The target was an AAA family ATPase from Bacillota, or possibly one domain of it: MIERPLYLDKIMPFVDTPFVKILTGVRRCGKSTILKMIIKKLREEKHVDDEQILSYRFDSMEYEDMTTKELYLEIKSKILQPKKTYLFLDEIQEIEGWEKVVNTLASDFDVDIYI

The starting binder was a nanobody: EVQLQASGGGLVQAGGSLRLSCAASRSILSFLTTGWYRQAPGKQRELVASIFASGRTTYPDSVKGRFAISRDNAENTVYLQMNSLKPEDTAVYYCNTRDLADRDFWGQGTQVTVSS

Predicted structure:
Amino acid sequence: MIERPLYLDKIMPFVDTPFVKILTGVRRCGKSTILKMIIKKLREEKHVDDEQILSYRFDSMEYEDMTTKELYLEIKSKILQPKKTYLFLDEIQEIEGWEKVVNTLASDFDVDIYI
Amino acid sequence: EVQLQASGGGLVQAGGSLRLSCAASRSILSFLTTGWYRQAPGKQRELVASIFASGRTTYPDSVKGRFAISRDNAENTVYLQMNSLKPEDTAVYYCNTRDLADRDFWGQGTQVTVSS
């Protein structure tokens, strides 16, 4: 298991790349905590504005019965142009078909995605 | 920081209607998910309506068909229309917005009291 500071050192070089960052293997380390630490680094070191950072927690009942198309349109409506948008999609596996949504967003927009 | 101000509460007889308002300090509500919650004494806070940036709305069964959430982007305000009110709707009602960074923004509560 990778210590949290060392894990962040491995992720931070990939910030602002077109690759989707998938935080597999970190559940025992507190994945939600790691995502929050990345957000903190974006604010403090890269001076990213809060309006550029979208953070979703998909284990809420509000997403019950939401289709993949509805989810795509919801996230798309919040993507800022020309500023880069940083997407933190916590527990997105709760949404059936999430891979298509993520892949389409990454293909179509200037976004930095963390799962 | 987004500041939210909830208003429109009051005393109403059963079967009556009220409209609550949640005004934001910035013109950002069209961008964020906004929800109304209520909390009666001794009970947990519960969601009663949400409106997503896309305009999609969600309601629990307890209020579906009686409550309607809407958004007026020109006034930077989200509304909760409450019809056919019942005494069990008596609670403090709160609005919140979320999805911006890792932060939730909450308004102060407004009391709704429904007399039998």
């Amino acid at each position: 298991m990778i210590e949290r500071p060392l894990y962040l050192d491995k992720i931070m070089p990939f910030v602002d790349t077109p690759f989707v960052k998938i935080l597999t293997g970190v559940r025992r380390c507190g994945k939600s905590t790691i995502l929050k630490m990345i957000i903190k680094k974006l604010r403090e070191e890269k001076h990213v504005d809060d309006e550029q950072i979208l953070s979703y927690r998909f284990d809420s009942m509000e997403y019950e019965d939401m289709t993949t198309k509805e989810l795509y349109l919801e996230i798309k409506s919040k993507i800022l142009q020309p500023k880069k948008t940083y997407l933190f999609l916590d527990e997105i596996q709760e949404i059936e078909g999430w891979e298509k949504v993520v892949n389409t967003l990454a293909s179509d927009f200037d976004v930095d995605i963390y799962i | 920081e987004v500041q939210l101000q909830a208003s429109g509460g009051g005393l109403v007889q059963a079967g009556g209607s009220l409209r609550l308002s949640c005004a934001a300090s910035r013109s950002i509500l069209s961008f964020l998910t906004t929800g109304w919650y209520r909390q009666a004494p001794g009970k947990q806070r519960e969601l009663v309506a949400s409106i997503f940036a896309s305009g999609r709305t969600t309601y629990p069964d307890s209020v579906k068909g009686r409550f309607a959430i809407s958004r007026d982007n020109a006034e930077n305000t989200v509304y909760l229309q409450m019809n056919s009110l019942k005494p069990e709707d008596t609670a403090v009602y709160y609005c919140n917005t979320r999805d911006l960074a890792d932060r939730d923004f909450w308004g102060q509560g407004t009391q709704v009291t429904v007399s039998s």

The site combined a target strand, Ile53 to Arg57, with neighbouring helices and a loop. It was rich in acidic residues, including Asp50, Glu62, Glu70 and Glu74, but also offered basic Arg43 and Lys78 and nonpolar Met61 and Met66. All structures and binding outcomes here were computed, not measured. Numbering runs sequentially along each chain rather than by an antibody scheme, and every substitution was in the binder.

Our model suggested that threonine 58 to phenylalanine, in CDR2, enhanced recognition of the target. The threonine had only grazed target Glu62, whereas the ring lay against both Met61 and Glu62, probably covering more nonpolar surface. Binder Arg56 also gained a hydrogen bond to the backbone of target Asp65. This candidate became the running best.

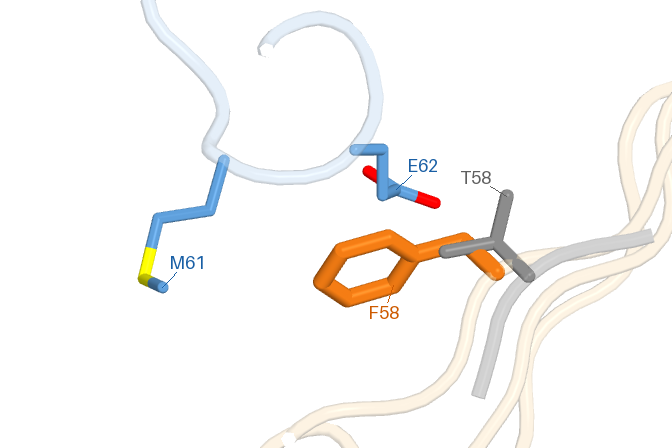
Threonine 58 (gray) to phenylalanine (orange), with target Met61 and Glu62 (blue). Throughout, dashed lines are the polar contacts of just the one model drawn; the text follows the consensus of the predictions, so the two can differ.

Alanine 53 to serine with arginine 103 to threonine left predicted binding essentially unchanged. Ser53 added hydrogen bonds to target Glu74 and Ser77, and Thr103 removed a positive charge near target Arg43. Both looked chemically favorable, so the contacts did not explain the tie. Neither was kept.

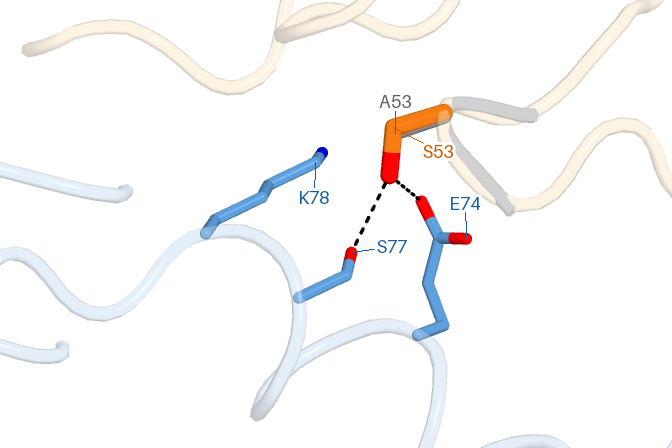
Alanine 53 to serine, with target Glu74, Ser77 and Lys78.

Given phenylalanine 58 to serine, arginine 98 to lysine and arginine 103 to histidine, the model expected greatly diminished binding. Ser58 lost the ring's contacts. Lys98 still paired with target Glu62 but approached positive Arg57, while His103 merely brushed the target. Binder Ser50 also lost its hold on that glutamate. No single substitution could be blamed.

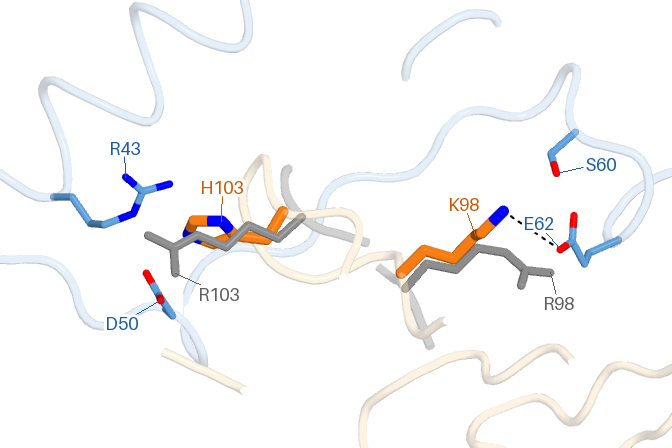
Arginine 98 to lysine and arginine 103 to histidine, with target Arg43, Asp50 and Glu62.

The candidate combining phenylalanine 31 to alanine, serine 54 to asparagine and arginine 98 to isoleucine was far inferior to the running best in predicted binding. The original residues had engaged target Lys78, Glu74 and Glu62, respectively. The model could not place this candidate reliably, so its new contacts were unknown.

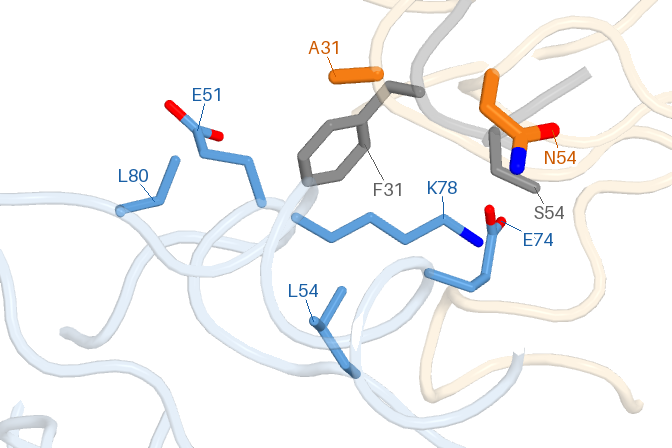
Phenylalanine 31 to alanine and serine 54 to asparagine, with target Leu54, Glu74 and Lys78.

Carrying phenylalanine 52 to arginine and arginine 56 to glutamate, the binder formed a much weaker predicted interaction. Phe52 had nestled among target Glu62, Tyr63, Met66 and Glu74, and binder Arg56 had formed a salt bridge with target Glu70. No trustworthy arrangement emerged, plausibly because the ring was gone and an attraction had become a repulsion.

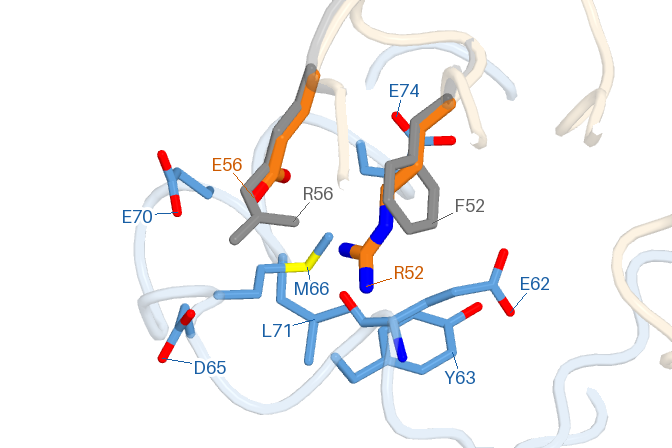
Phenylalanine 52 to arginine and arginine 56 to glutamate, laid onto the earlier pose, with target Tyr63, Met66 and Glu70.

Our model suggested that aspartate 99 to leucine with leucine 100 to phenylalanine, both in CDR3, hindered recognition. Asp99 had made a backbone hydrogen bond with target Ser55 and a salt bridge with Lys78; leucine only skimmed the strand. Phe100 added contact with target Leu54, apparently too little to compensate.

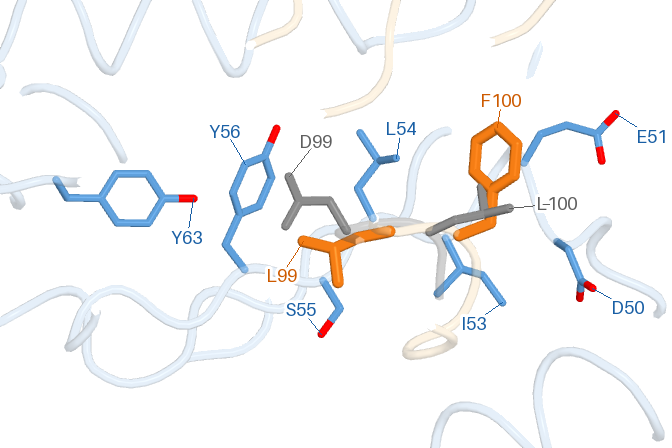
Aspartate 99 to leucine and leucine 100 to phenylalanine, with target Asp50, Leu54 and Ser55.

Aspartate 99 to threonine, aspartate 102 to tyrosine and arginine 103 to lysine together left modelled binding about the same. Thr99 preserved the backbone bond to target Ser55, Tyr102 traded a salt bridge with target Arg43 for broad packing and hydrogen bonds, and Lys103 paired with target Asp50. Gains and losses may have cancelled, and the running best stood.

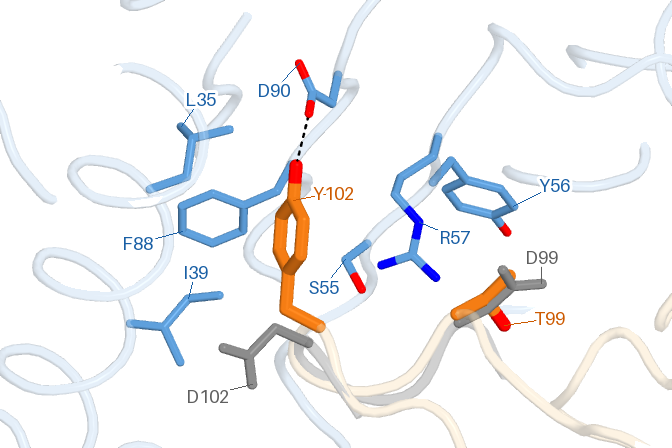
Aspartate 102 to tyrosine and aspartate 99 to threonine, with target Ser55, Tyr56 and Asp90.

Given alanine 101 to leucine, the model expected practically unaltered binding. Leucine rested against target Asp50 and Ile53 but lost alanine's backbone bond to the latter. CDR1 gained contacts with target Tyr56 and Lys78, while backbone bonds to target Glu74 and Ser55 disappeared. This candidate was set aside.

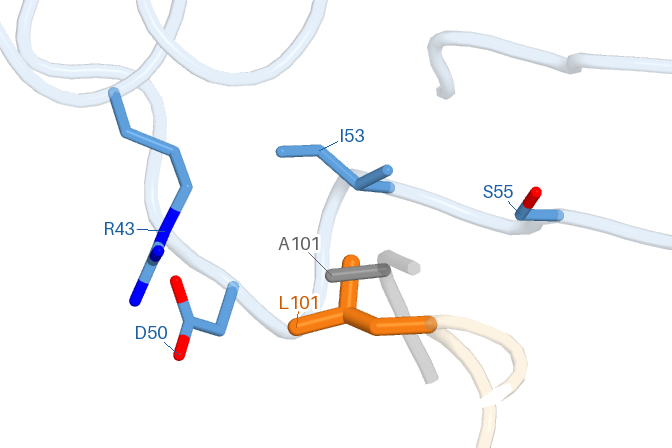
Alanine 101 to leucine, with target Asp50 and Ile53.

The candidate with aspartate 99 to tyrosine and aspartate 102 to tyrosine was far inferior in computed binding. It removed the charges that had paired with target Lys78 and Arg43, and could not be positioned with confidence. Since Tyr102 had been tolerated in another combination, bulk at binder position 99 was the likelier problem.

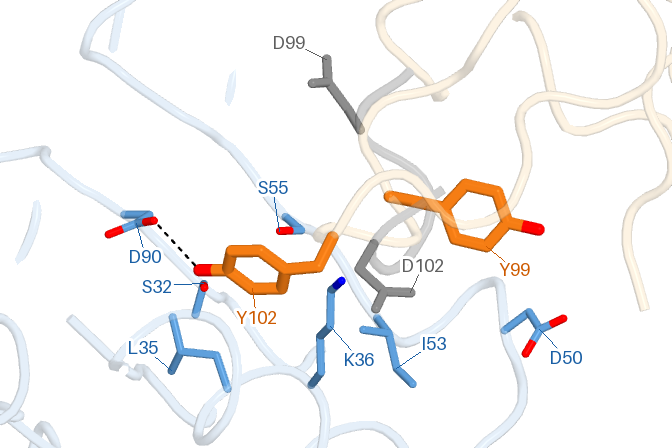
Aspartates 99 and 102 to tyrosine, with target Ile53, Ser55 and Asp90.

Carrying alanine 101 to serine, the binder formed a predicted interaction that roughly matched the running best. Serine retained the backbone bond to target Ile53 and added a hydrogen bond to Arg43, perhaps worth no more than the bonds to water it replaced. It was not adopted.

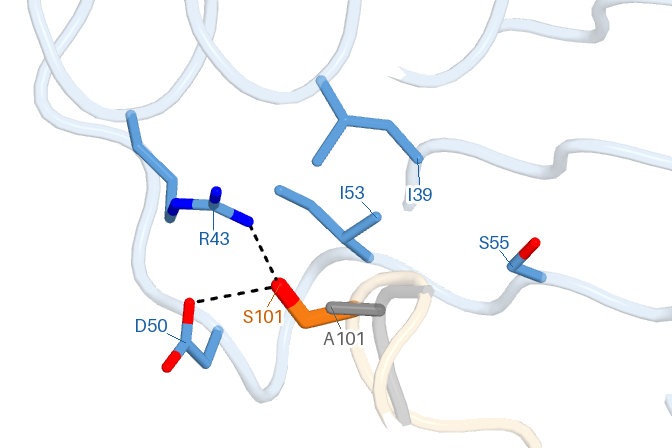
Alanine 101 to serine, with target Arg43, Asp50 and Ile53.

Our model suggested that alanine 53 to glycine with serine 54 to alanine enhanced recognition. Both positions kept their backbone bonds to target Glu74, and Ala54 replaced serine's side-chain hydrogen bond with packing, suggesting that the hydroxyl was dispensable. Binder Arg56 gained a bond to the backbone of target Glu64. This candidate became the running best.

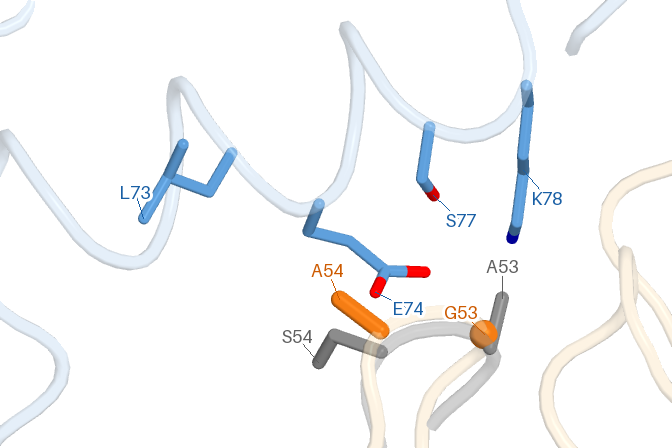
Alanine 53 to glycine and serine 54 to alanine, with target Glu74 and Lys78.

Glycine 53 back to alanine, leucine 100 to asparagine and alanine 101 to leucine together strengthened predicted binding. Leu100 had leaned on acidic target Asp50 and Glu51; asparagine instead hydrogen-bonded to the backbones of target Asp50 and Ile53, and took over the backbone pairing with target Ser55 from binder Asp99. Binder Ala53 still held target Glu74. Leu101 packed much as it had when tried alone, and CDR1 again gained contacts. Asn100 was a plausible contributor, though not isolated, and all three substitutions were carried forward.

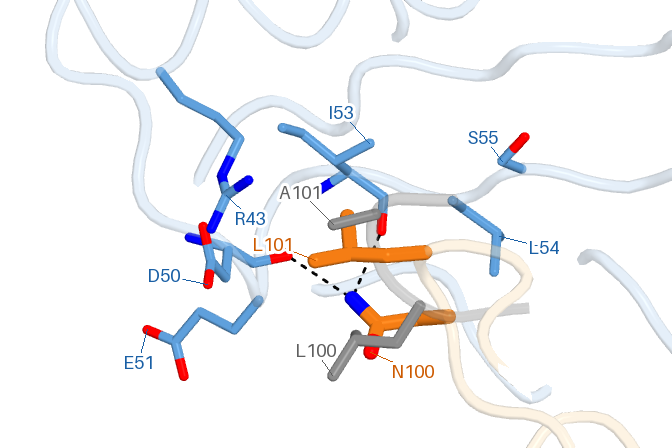
Leucine 100 to asparagine and alanine 101 to leucine, with target Asp50, Ile53 and Ser55.

Given phenylalanine 52 to glycine, alanine 54 to threonine and arginine 98 to proline, the model expected sharply diminished binding. No dependable complex was obtained. Losing the ring and the salt bridge to target Glu62, crowding target Glu74 or distorting CDR3 with proline could each have contributed.

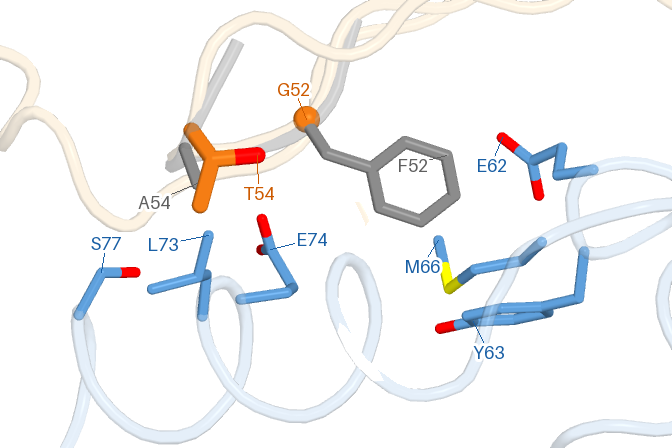
Phenylalanine 52 to glycine and alanine 54 to threonine, laid onto the earlier pose, with target Tyr63, Met66 and Glu74.

Set against the running best, the asparagine 100 to aspartate candidate was inferior in predicted binding. Aspartate kept the backbone pairing with target Ser55 and gained a salt bridge with Lys78, but the bonds to target Asp50 and Ile53 vanished, as did CDR1 contacts. The likely reason was that an amide can donate hydrogen bonds to backbone carbonyls, whereas a carboxylate cannot.

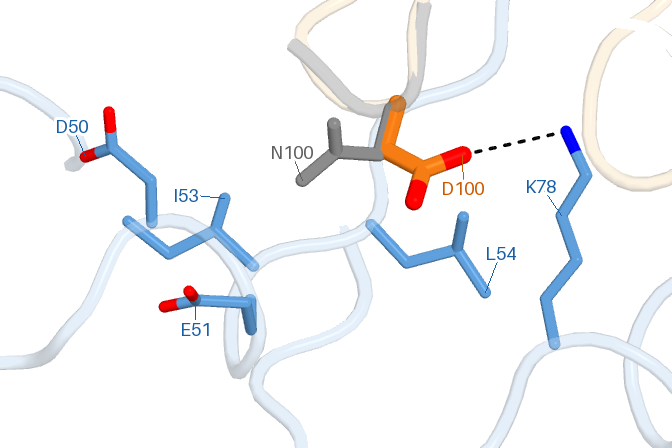
Asparagine 100 to aspartate, with target Asp50, Ile53 and Lys78.

Carrying threonine 33 to valine and phenylalanine 58 to glutamate, the binder roughly matched the running best in modelled binding. Glu58 gave up the ring's packing and sat near negative target Asp65, while Val33 made fuller contact with target Glu62 than threonine had. That, and new contact between binder Leu47 and target Met61, may have compensated. Neither substitution was retained.

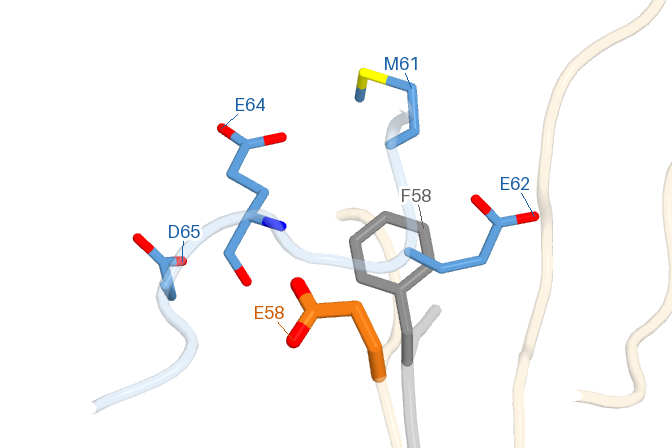
Phenylalanine 58 to glutamate, with target Met61, Glu62 and Asp65.

Our model suggested that serine 30 to tyrosine did not appreciably affect recognition. Either residue bonded to target Lys78 through its own backbone, which probably made the side chain unimportant. Serine stayed.

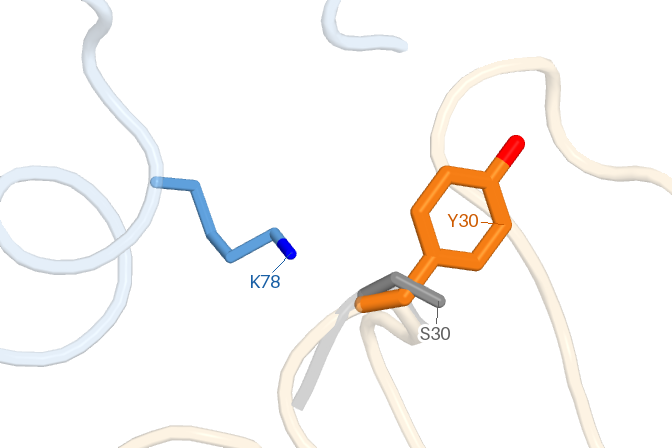
Serine 30 to tyrosine, with target Lys78.

Leucine 29 to tyrosine left predicted binding much as it was. The backbone bond to target Lys78 persisted and the ring found no new target contact, so leucine remained.

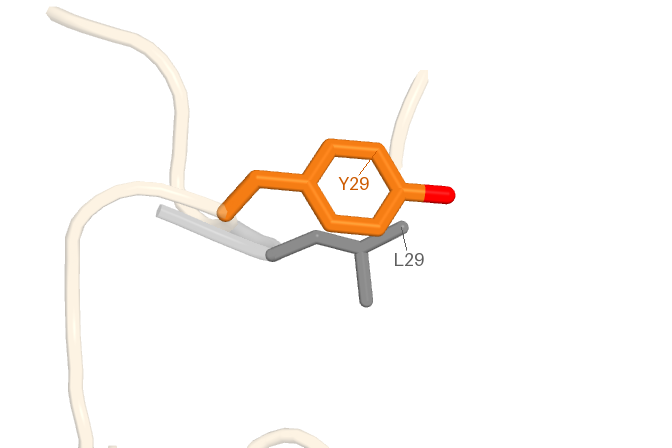
Leucine 29 to tyrosine, with no target residue near enough to draw.

Given threonine 33 to lysine, the model expected essentially unaltered binding. Lysine turned a glancing contact with target Glu62 into a salt bridge, but binder Arg98 lost its own bridge to that glutamate. One partner had apparently displaced another, and the running best stood.

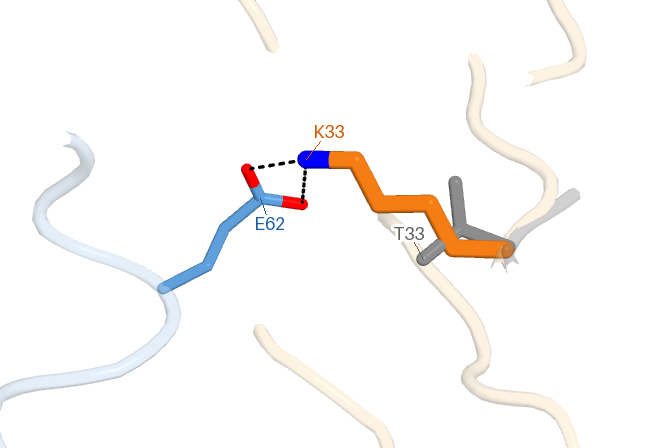
Threonine 33 to lysine, with target Glu62.

The best design overall, predicted to bind far better than the start, carried serine 54 to alanine, threonine 58 to phenylalanine, leucine 100 to asparagine and alanine 101 to leucine: EVQLQASGGGLVQAGGSLRLSCAASRSILSFLTTGWYRQAPGKQRELVASIFAAGRTFYPDSVKGRFAISRDNAENTVYLQMNSLKPEDTAVYYCNTRDNLDRDFWGQGTQVTVSS

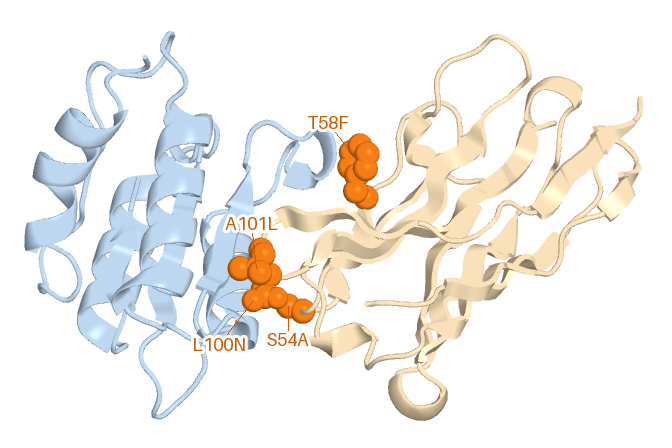
The final complex, with the target pale blue, the binder pale orange and side chains differing from the start as orange spheres.

In CDR2, the predictions favored an aromatic Phe52 against target Tyr63 and Met66, a positive Arg56 beside target Glu70, and small residues at binder positions 53 and 54 whose backbones held target Glu74. Phe58 improved on threonine, although glutamate was tolerated there alongside Val33. In CDR3, they favored Arg98 facing target Glu62 and a neutral hydrogen-bond donor, Asn100, against the target's backbone. Binder position 101 accepted alanine, serine or leucine, and positions 29 and 30 contributed through their backbones.

The predictions argued against aspartate at binder position 100 and, less certainly, against leucine or tyrosine at 99. Every candidate replacing binder Phe52, Arg56 or Arg98 fared far worse, though always with several substitutions at once. Extra salt bridges and hydrogen bonds did not reliably improve predicted binding on this charged surface, particularly when they came at the expense of existing contacts.